# Binder Replacements Against Succinyl-CoA Ligase: Worked Questions

The target is the succinyl-CoA ligase [ADP-forming] alpha chain from Bacteria.

Target sequence: MSVFIDKNTKVMVQGITGSTALFHTKQMLDYGTKIVAGVTPGKGGQVVEGVPVFNTVEEAKNETGATVSVIYVPAPFAADSILEAADADLDMVICITEHIPVLDMVKVKRYLQGRKTRLVGPNCPGVITADECKMVLCLAIFTKKVMLV

Starting binder, the first baseline: SPLTREELIAVLKEMLGEYKENRRVAIRLYKAIKDINPYLGGILSMFARNYKGNIDETKRLIAELEA

Structure prediction before any mutation:
Amino acid sequence: MSVFIDKNTKVMVQGITGSTALFHTKQMLDYGTKIVAGVTPGKGGQVVEGVPVFNTVEEAKNETGATVSVIYVPAPFAADSILEAADADLDMVICITEHIPVLDMVKVKRYLQGRKTRLVGPNCPGVITADECKMVLCLAIFTKKVMLV
Amino acid sequence: SPLTREELIAVLKEMLGEYKENRRVAIRLYKAIKDINPYLGGILSMFARNYKGNIDETKRLIAELEA
């Protein structure tokens, strides 16, 4: 039921080349989060804050072993980014994008049914059960596992 | 395949309940961390605002579908 994220979890950042994503990537790296890959279509081969960038989630997963994605993609594209991560069988996707239309998230909820990928974040209630440990685990990526229960 | 009206309402009501719970959790964590780590406090406050927006939009959608 619960998926734990800790200091050893390998994380990728979808949308890593955006200015908001760059800021949060620096914060996560400073906290000791293991960010091993970025994903921005068309920018594979670049390096951002010492992190190699790939064109697709599947490529990033295969090259780095990342099992978790954090999404900083703009609202109109966030649902597609979540679906890409699910198609690559990631263990967890953390979506922080604001203002994703609720109807886009209905499609995401339907798509994630029966899949192993778990969504944490603003719009997919099926992945974020009433388990407060999952919110604390998301914060552990930022905080080197400072547990607040 | 497309959801029926009743199926869409049911999914939205389930999502509404989850958004409310997620917001409650975000606010509780915010209160616990805000004075210890203002950066994480800011992120949790953003989550709570996002969930509030989702709650309001989902309520409007349900009301329109049930009218």

All structures and binding outcomes here are computed; nothing has been measured.

## L12Q/V25L/L29E

Is L12Q/V25L/L29E, all in the binder's helix 1, an upgrade over the baseline for binding?

Result: No, it's a predicted downgrade, and the starting design remains the baseline. L29 packs against the target's M135, but E29 has no steady target contact. L12 lightly touches target V102 and V106, while Q12 keeps only V102. V25 moves from light contact with E132 and M135 to light contact with L148. The pose also differs. Putting a charge where leucine meets methionine plausibly hurts, though the three replacements are not separated.

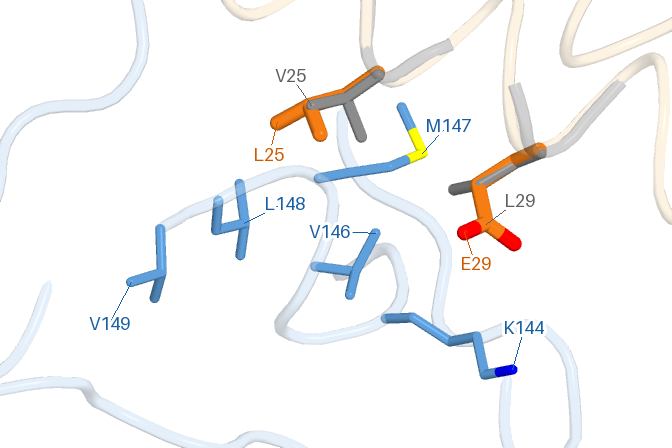
Close-up of L29E and V25L, with the old binder laid onto the new pose: old side chains gray, new ones orange, and target residues K144, V146, M147, L148 and V149 blue. Here and below, any dashes link polar atoms that lie close in one sampled model; the text goes by what most predictions agree on, which may be fewer bonds.

## N22I/V25I/N50Y

I hope you don't mind my asking, but does N22I/V25I/N50Y reduce how well the binder holds onto the target?

Result: Yes, the predicted hold is reduced, so the baseline stays. In helix 1, N22 packs on target I128 and V25 lightly touches E132 and M135. In helix 2, N50 grazes T97, E98 and P122. The candidate's placement is too uncertain to read its new contacts. Tyrosine is much bulkier than asparagine and may crowd its surroundings, but this candidate cannot show which replacement matters.

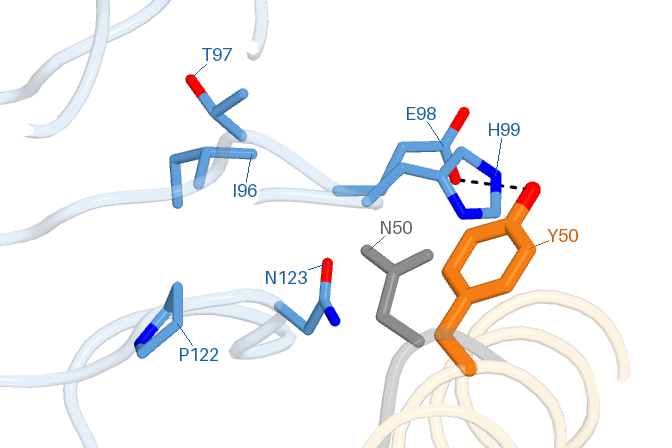
Close-up of N50Y with target residues I96, T97, E98, H99, P122 and N123.

## L40F/Y51M/E57Q

I'm sorry to bother you, but could you say whether L40F/Y51M/E57Q, all in helix 2, is a favourable change for binding the target?

Result: No, it is predicted to be strongly unfavourable, and the baseline is kept. L40 packs on target L139 and T143. Y51 packs on P122 and hydrogen-bonds to the backbone of G121. E57 packs on V102 and hydrogen-bonds to its backbone. None of the replacements' contacts can be read with confidence. One possible reason is that methionine removes the aromatic ring at position 51, but the other two changes may contribute.

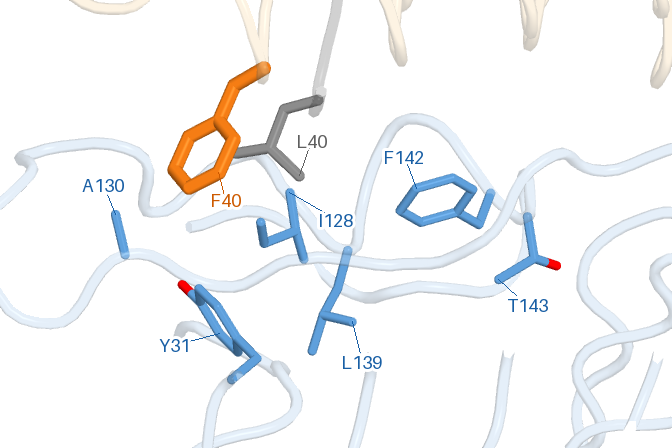
Close-up of L40F with target residues Y31, I128, A130, L139, F142 and T143.

## E21L/R28M/L61N

Briefly: E21L/R28M/L61N and binding?

Result: Impairs it badly, by prediction; the baseline does not change. In helix 1, E21 has no steady target contact, while R28 packs on target E132 and forms a salt bridge with it. In helix 2, L61 packs on V102 and L103. The new contacts are too uncertain to describe. Asparagine is more polar than leucine and probably suits V102 and L103 less well, though its share of the loss is unknown.

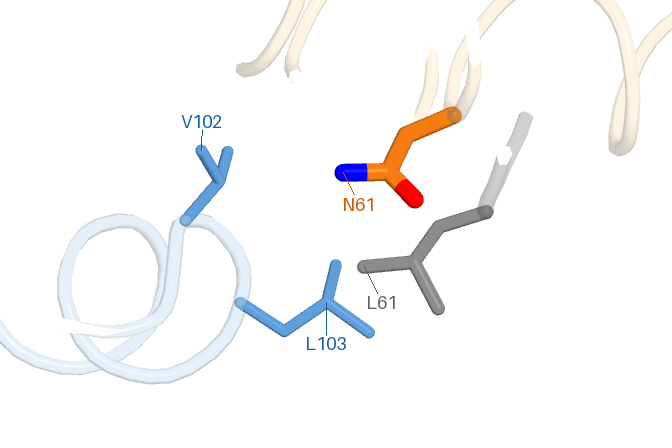
Close-up of L61N with target residues V102 and L103.

## E18D/E21A

Is E18D/E21A, a pair in helix 1, an upgrade over the baseline for binding?

Result: No, it's a predicted sideways move, so the baseline is retained. E18 forms a salt bridge with target K109, packs on P125 and hydrogen-bonds to the backbone of G126. D18 keeps only the salt bridge. Position 21 has no steady target contact before or after. As the pose shifts, the binder's Y51 gains a hydrogen bond to the backbone of C124. Aspartate's retained negative charge may help explain why little changes overall.

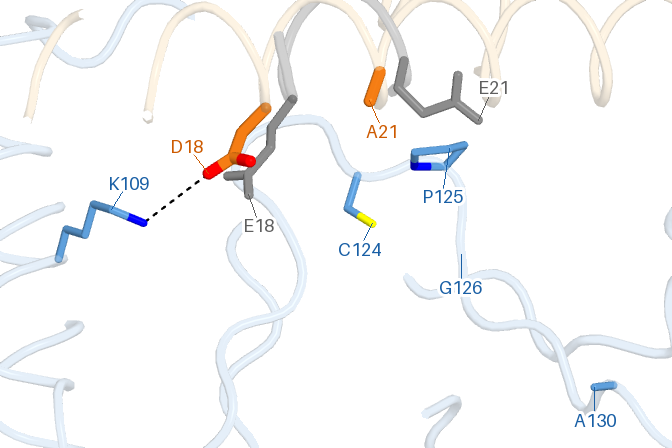
Close-up of E18D and E21A with target residues K109, C124, P125, G126 and A130.

## Y39Q/N54D

I hope you don't mind my asking, but does Y39Q/N54D, in helix 2, reduce how well the binder holds onto the target?

Result: No, the predicted hold is essentially unaffected, and the baseline stays in place. Y39 packs on target H24 and hydrogen-bonds to it; Q39 has no steady target contact. N54 hydrogen-bonds to the backbone of P122, whereas D54 hydrogen-bonds to N123. The pose shifts, with binder M15 now packing on V102 and N50 on N123. These gains may offset the loss at position 39.

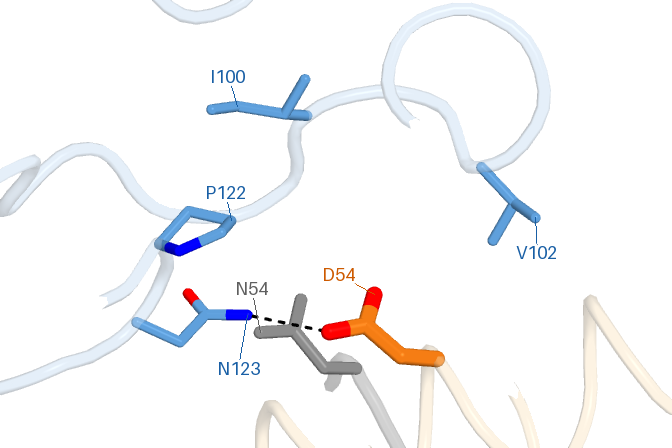
Close-up of N54D with target residues I100, V102, P122 and N123.

## R24T/Y51F

I'm sorry to bother you, but could you say whether R24T/Y51F is a favourable change for binding the target?

Result: Yes, it is predicted to be favourable, and this candidate becomes the new baseline. Position 24, in helix 1, has no steady target contact with either residue. In helix 2, Y51 packs on target P122 and hydrogen-bonds to the backbone of G121; F51 instead packs on N123 and P125. Phenylalanine loses the hydroxyl but keeps the aromatic ring, which may preserve useful packing. The pose shifts too, and the contacts do not show which replacement brings the gain.

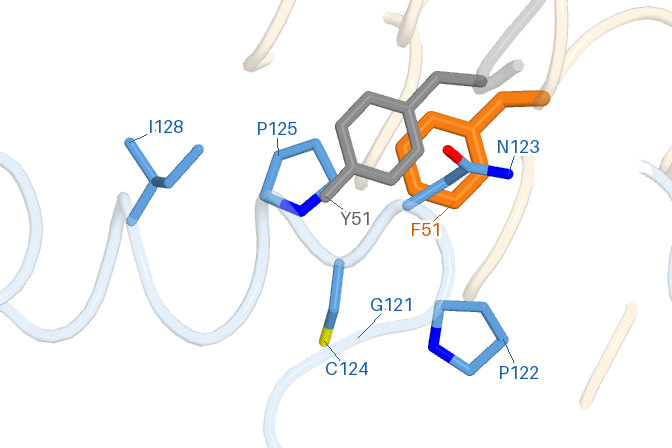
Close-up of Y51F with target residues G121, P122, N123, C124, P125 and I128.

## N37H/F51Y/E64Q

Briefly: N37H/F51Y/E64Q and binding?

Result: Impairs it, by prediction, so R24T/Y51F remains the baseline. In the loop between the helices, N37 has no steady target contact and H37 only grazes target K134. In helix 2, F51 packs on N123 and P125; Y51 packs on N123 alone but hydrogen-bonds to the backbones of N123 and C124. Position 64, also in helix 2, has no steady target contact either way. The pose shifts, and the contacts do not explain why the added hydrogen bonds fail to help.

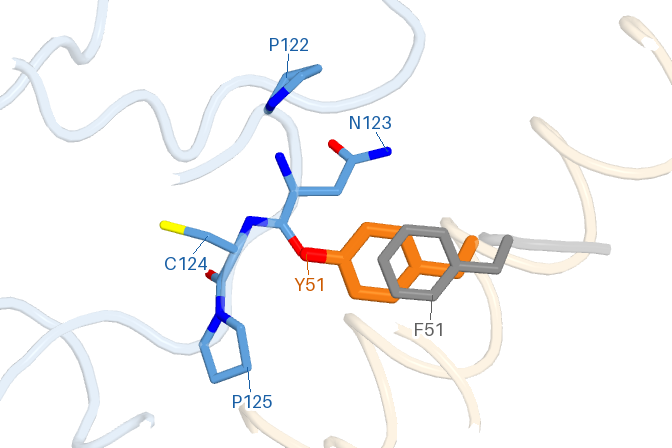
Close-up of F51Y with target residues P122, N123, C124 and P125.

## N50G/F51M/N54E

Is N50G/F51M/N54E, a cluster in helix 2, an upgrade over the baseline for binding?

Result: No, it's a large predicted downgrade, and the baseline carries on. N50 packs on target N123, but G50 only grazes it. F51 packs on N123 and P125; M51 keeps only N123. N54 lightly touches I100 and V102, while E54 packs on N123 and hydrogen-bonds to the backbone of H99. With the shifted pose, E14 loses its packing and salt bridge with K109, and E57 loses its hydrogen bond to the backbone of V102. Those polar losses plausibly outweigh what E54 gains.

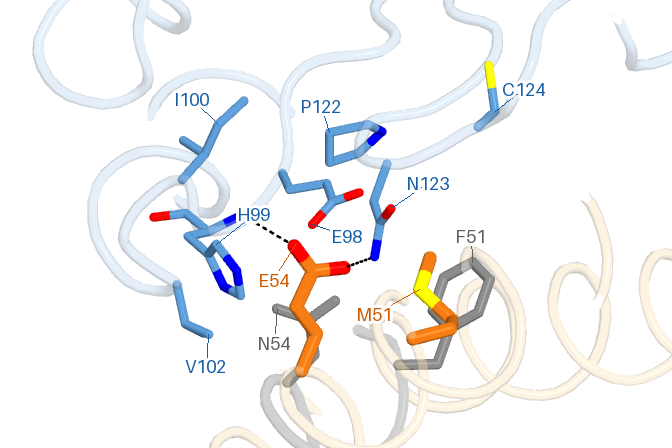
Close-up of N54E and F51M with target residues E98, H99, I100, V102, P122, N123 and C124.

## P2K/E18Q/E57K

I hope you don't mind my asking, but does P2K/E18Q/E57K reduce how well the binder holds onto the target?

Result: Yes, the predicted hold is greatly reduced, so the baseline is unchanged. P2, in the opening loop, lightly touches target R110. E18, in helix 1, forms a salt bridge with K109. E57, in helix 2, packs on V102 and hydrogen-bonds to its backbone. The new contacts cannot be read reliably. Each replacement makes the binder less negative, which probably suits a region containing K109 and R110 poorly.

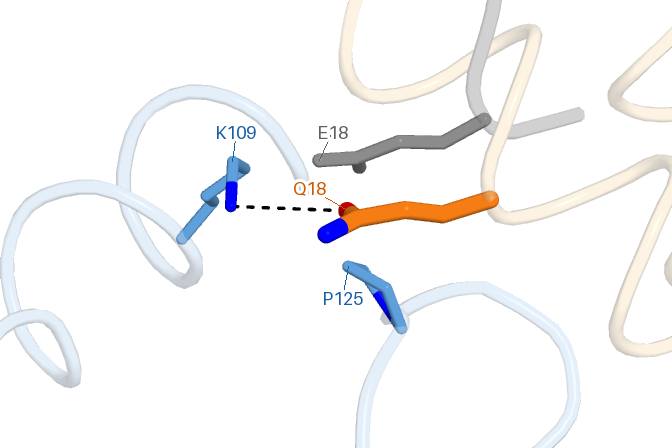
Close-up of E18Q with target residues K109 and P125.

## E18D/L29S/T58M

I'm sorry to bother you, but could you say whether E18D/L29S/T58M is a favourable change for binding the target?

Result: No, it is predicted to be strongly unfavourable, and the baseline holds. In helix 1, D18 keeps E18's salt bridge with target K109, and position 29 has no steady target contact before or after. In helix 2, T58 only grazes V102, while M58 packs on it. The shifted pose lets Y19 pack on P122, and N50 gains a hydrogen bond to E98 and another from its backbone to N123. However, E57 loses its hydrogen bond to the backbone of V102 and L61 its packing on L103. The larger M58 may disturb these neighbouring contacts.

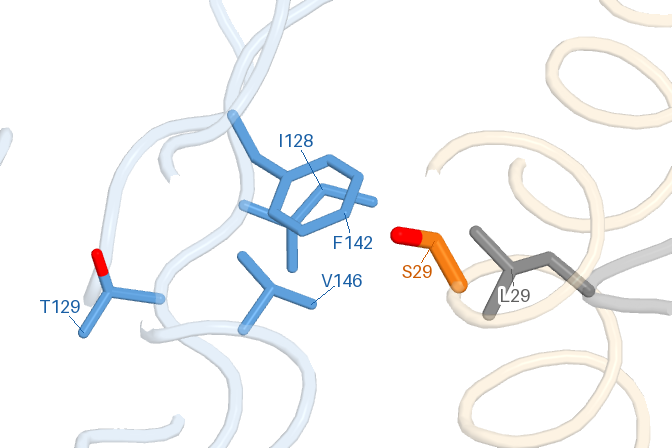
Close-up of L29S with target residues I128, T129, F142 and V146.

## F51V/T58F

Briefly: F51V/T58F, both in helix 2, and binding?

Result: Impairs it severely, by prediction; the baseline is kept. F51 packs on target N123 and P125, but V51 reaches only N123. T58 grazes V102, while F58 packs on it. The pose shifts, Y19 gains packing on N123, and N50 gains a hydrogen bond to E98. Valine is smaller than phenylalanine and has no ring, a likely handicap at position 51, although T58F could share the blame.

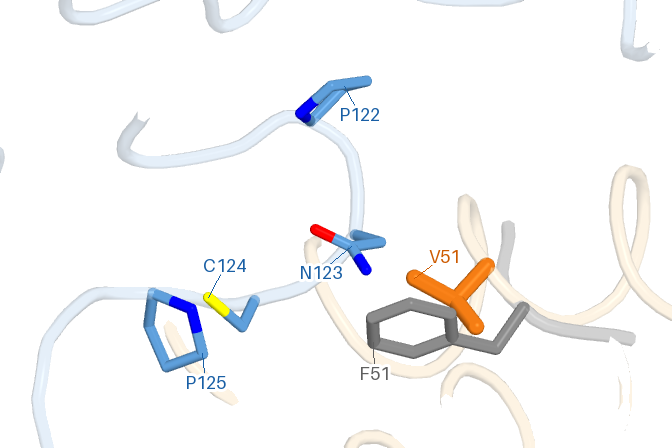
Close-up of F51V with target residues P122, N123, C124 and P125.

## S1W/N22S/E57I

Is S1W/N22S/E57I an upgrade over the baseline for binding?

Result: No, it's a large predicted downgrade, so the baseline stands. S1, in the opening loop, uses its backbone to hydrogen-bond to target R110. N22, in helix 1, lightly touches P125. E57, in helix 2, packs on V102 and hydrogen-bonds to its backbone. The candidate's own contacts are too uncertain to read. Isoleucine's side chain cannot form a hydrogen bond like E57's, a plausible but unisolated cause.

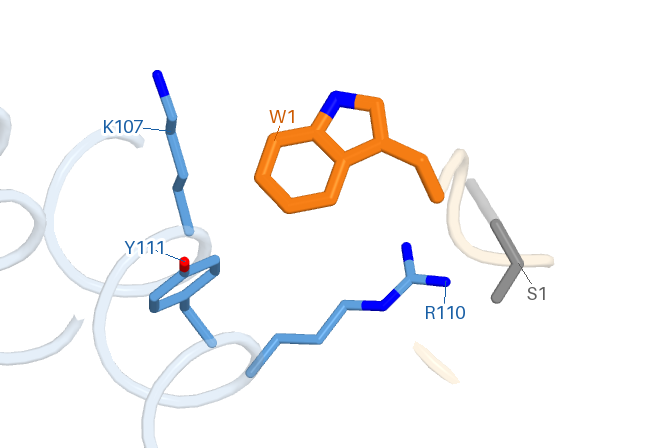
Close-up of S1W with target residues K107, R110 and Y111.

## E14K/Y39Q

I hope you don't mind my asking, but does E14K/Y39Q reduce how well the binder holds onto the target?

Result: No, the predicted hold is about the same, and the baseline is not replaced. E14, in helix 1, packs on target K109 and forms a salt bridge with it; K14 has no steady target contact. Y39, in helix 2, hydrogen-bonds to the backbone of K144, and Q39 does not. Losing these contacts, and placing lysine near another lysine, would be expected to cost something. The contacts do not explain why the prediction barely moves.

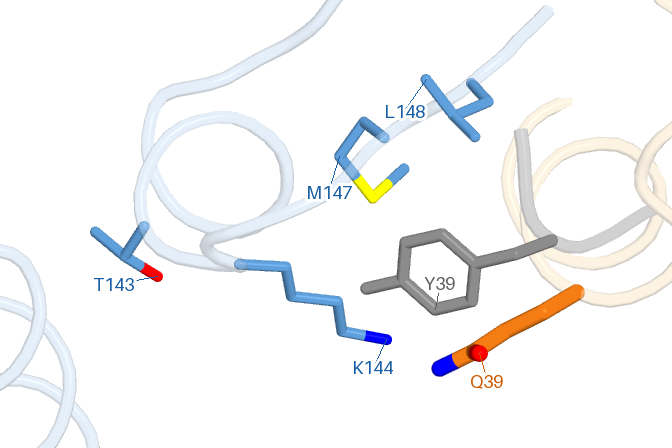
Close-up of Y39Q with target residues T143, K144, M147 and L148.

## M15E/L29M

I'm sorry to bother you, but could you say whether M15E/L29M, in helix 1, is a favourable change for binding the target?

Result: No, it is predicted to be unfavourable, and the baseline persists. M15 packs on target M105, V106 and K109. E15 keeps K109, adding a salt bridge, but loses the other two. Position 29 has no steady target contact either way. In the shifted pose, L8 loses its packing on V106, and E14 loses both its packing and salt bridge with K109. Glutamate probably suits M105 and V106 less well than methionine, and its new salt bridge comes as E14's disappears.

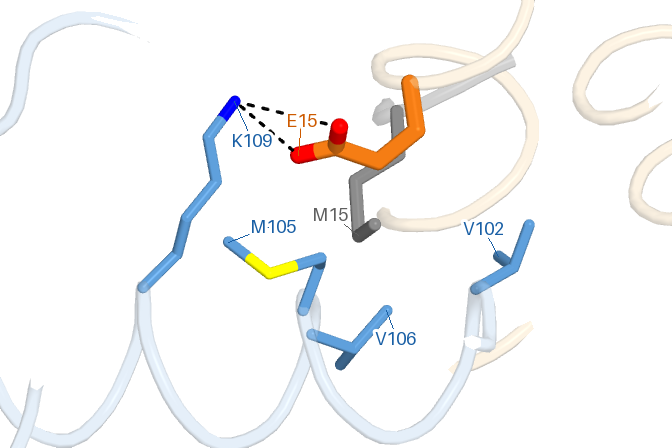
Close-up of M15E with target residues V102, M105, V106 and K109.

## L3Y/N50S/T58V

Briefly: L3Y/N50S/T58V and binding?

Result: Impairs it greatly, by prediction, leaving the baseline as it is. L3, in the opening loop, packs on target R110. In helix 2, N50 packs on N123 and T58 grazes V102. The replacements' contacts cannot be read with confidence. Serine is smaller than asparagine and may fill the space beside N123 less well, but the three effects remain tangled.

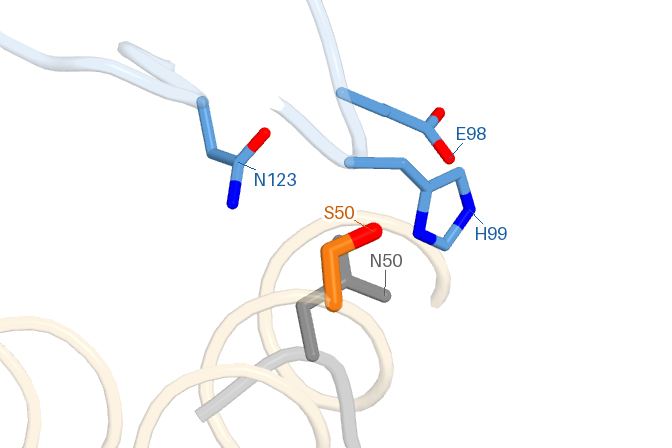
Close-up of N50S with target residues E98, H99 and N123.

## N37H/S45D/F51Y

Is N37H/S45D/F51Y an upgrade over the baseline for binding?

Result: Yes, it's a large predicted upgrade, and this candidate becomes the baseline. Neither position 37, in the loop between helices, nor position 45, in helix 2, has steady target contact before or after. F51 packs on target N123 and P125; Y51 packs on P122 and N123 and hydrogen-bonds to the backbone of G121. In the shifted pose, M15 gains packing on P125 and E18 on G126 and V127, while F47 loses N123. Tyrosine's combination of ring and hydroxyl may help here, but F51Y also appears in the weaker N37H/F51Y/E64Q candidate, so it cannot take sole credit.

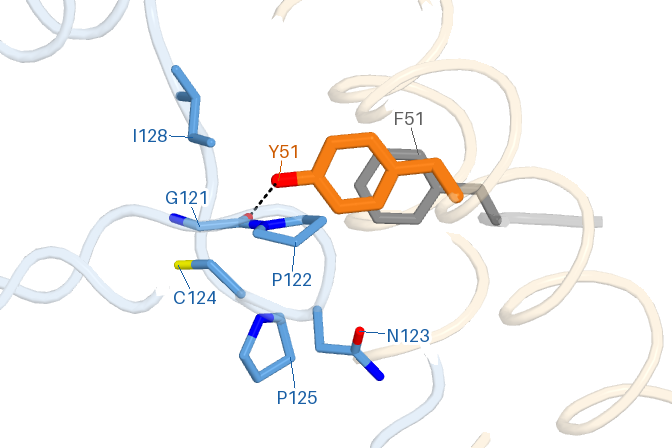
Close-up of F51Y with target residues G121, P122, N123, C124, P125 and I128.

## The Best Design

The overall best is this last baseline. It differs from the start by R24T, N37H and S45D, with Y51 restored, and is predicted to bind far better than the start.

Final binder sequence: SPLTREELIAVLKEMLGEYKENRTVAIRLYKAIKDIHPYLGGILDMFARNYKGNIDETKRLIAELEA

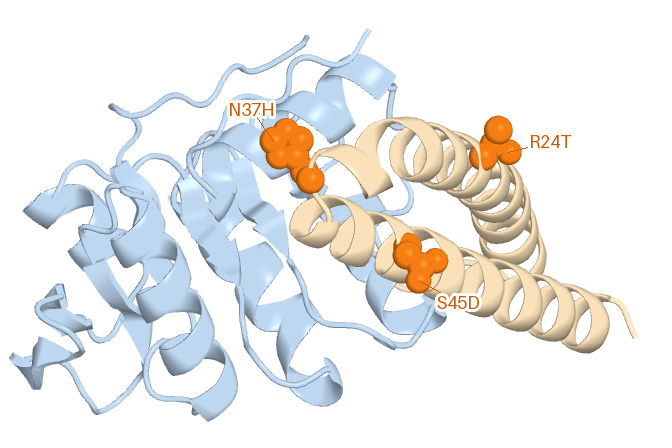
The whole final complex, with the target pale blue, the binder pale orange, and the side chains that differ from the start shown as orange spheres.

## What This Target Wants from a Binder

The predictions favor an apolar helix 1 face: L8, V11 and M15 pack on target V106, and M15 also reaches M105 and P125. Acids complement this face at K109. E18 pairs with K109, and aspartate can preserve that pairing, though its outcomes vary with the accompanying replacements. E14 pairs there too, yet E14K/Y39Q costs little, so that salt bridge does not look indispensable.

In helix 2, position 51 favors an aromatic residue beside P122 and N123. Tyrosine and phenylalanine both appear in improved designs, while every candidate with methionine or valine there fares far worse. E57 suits the V102 backbone; glutamine, lysine and isoleucine all accompany large losses. L61 supplies apolar packing for V102 and L103. N50 sits against E98 and P122, and its tyrosine, glycine and serine candidates all fare worse. All these losses come in combinations, so they are cautions rather than isolated effects.

The predictions also advise against enlarging T58 merely to gain contact with V102: methionine and phenylalanine do so in candidates that fare far worse. Position 39 looks more forgiving, since both glutamine candidates come out about level. Finally, positions 24, 37 and 45 change in the best design without steady target contact, so its gain cannot be read from direct contacts alone.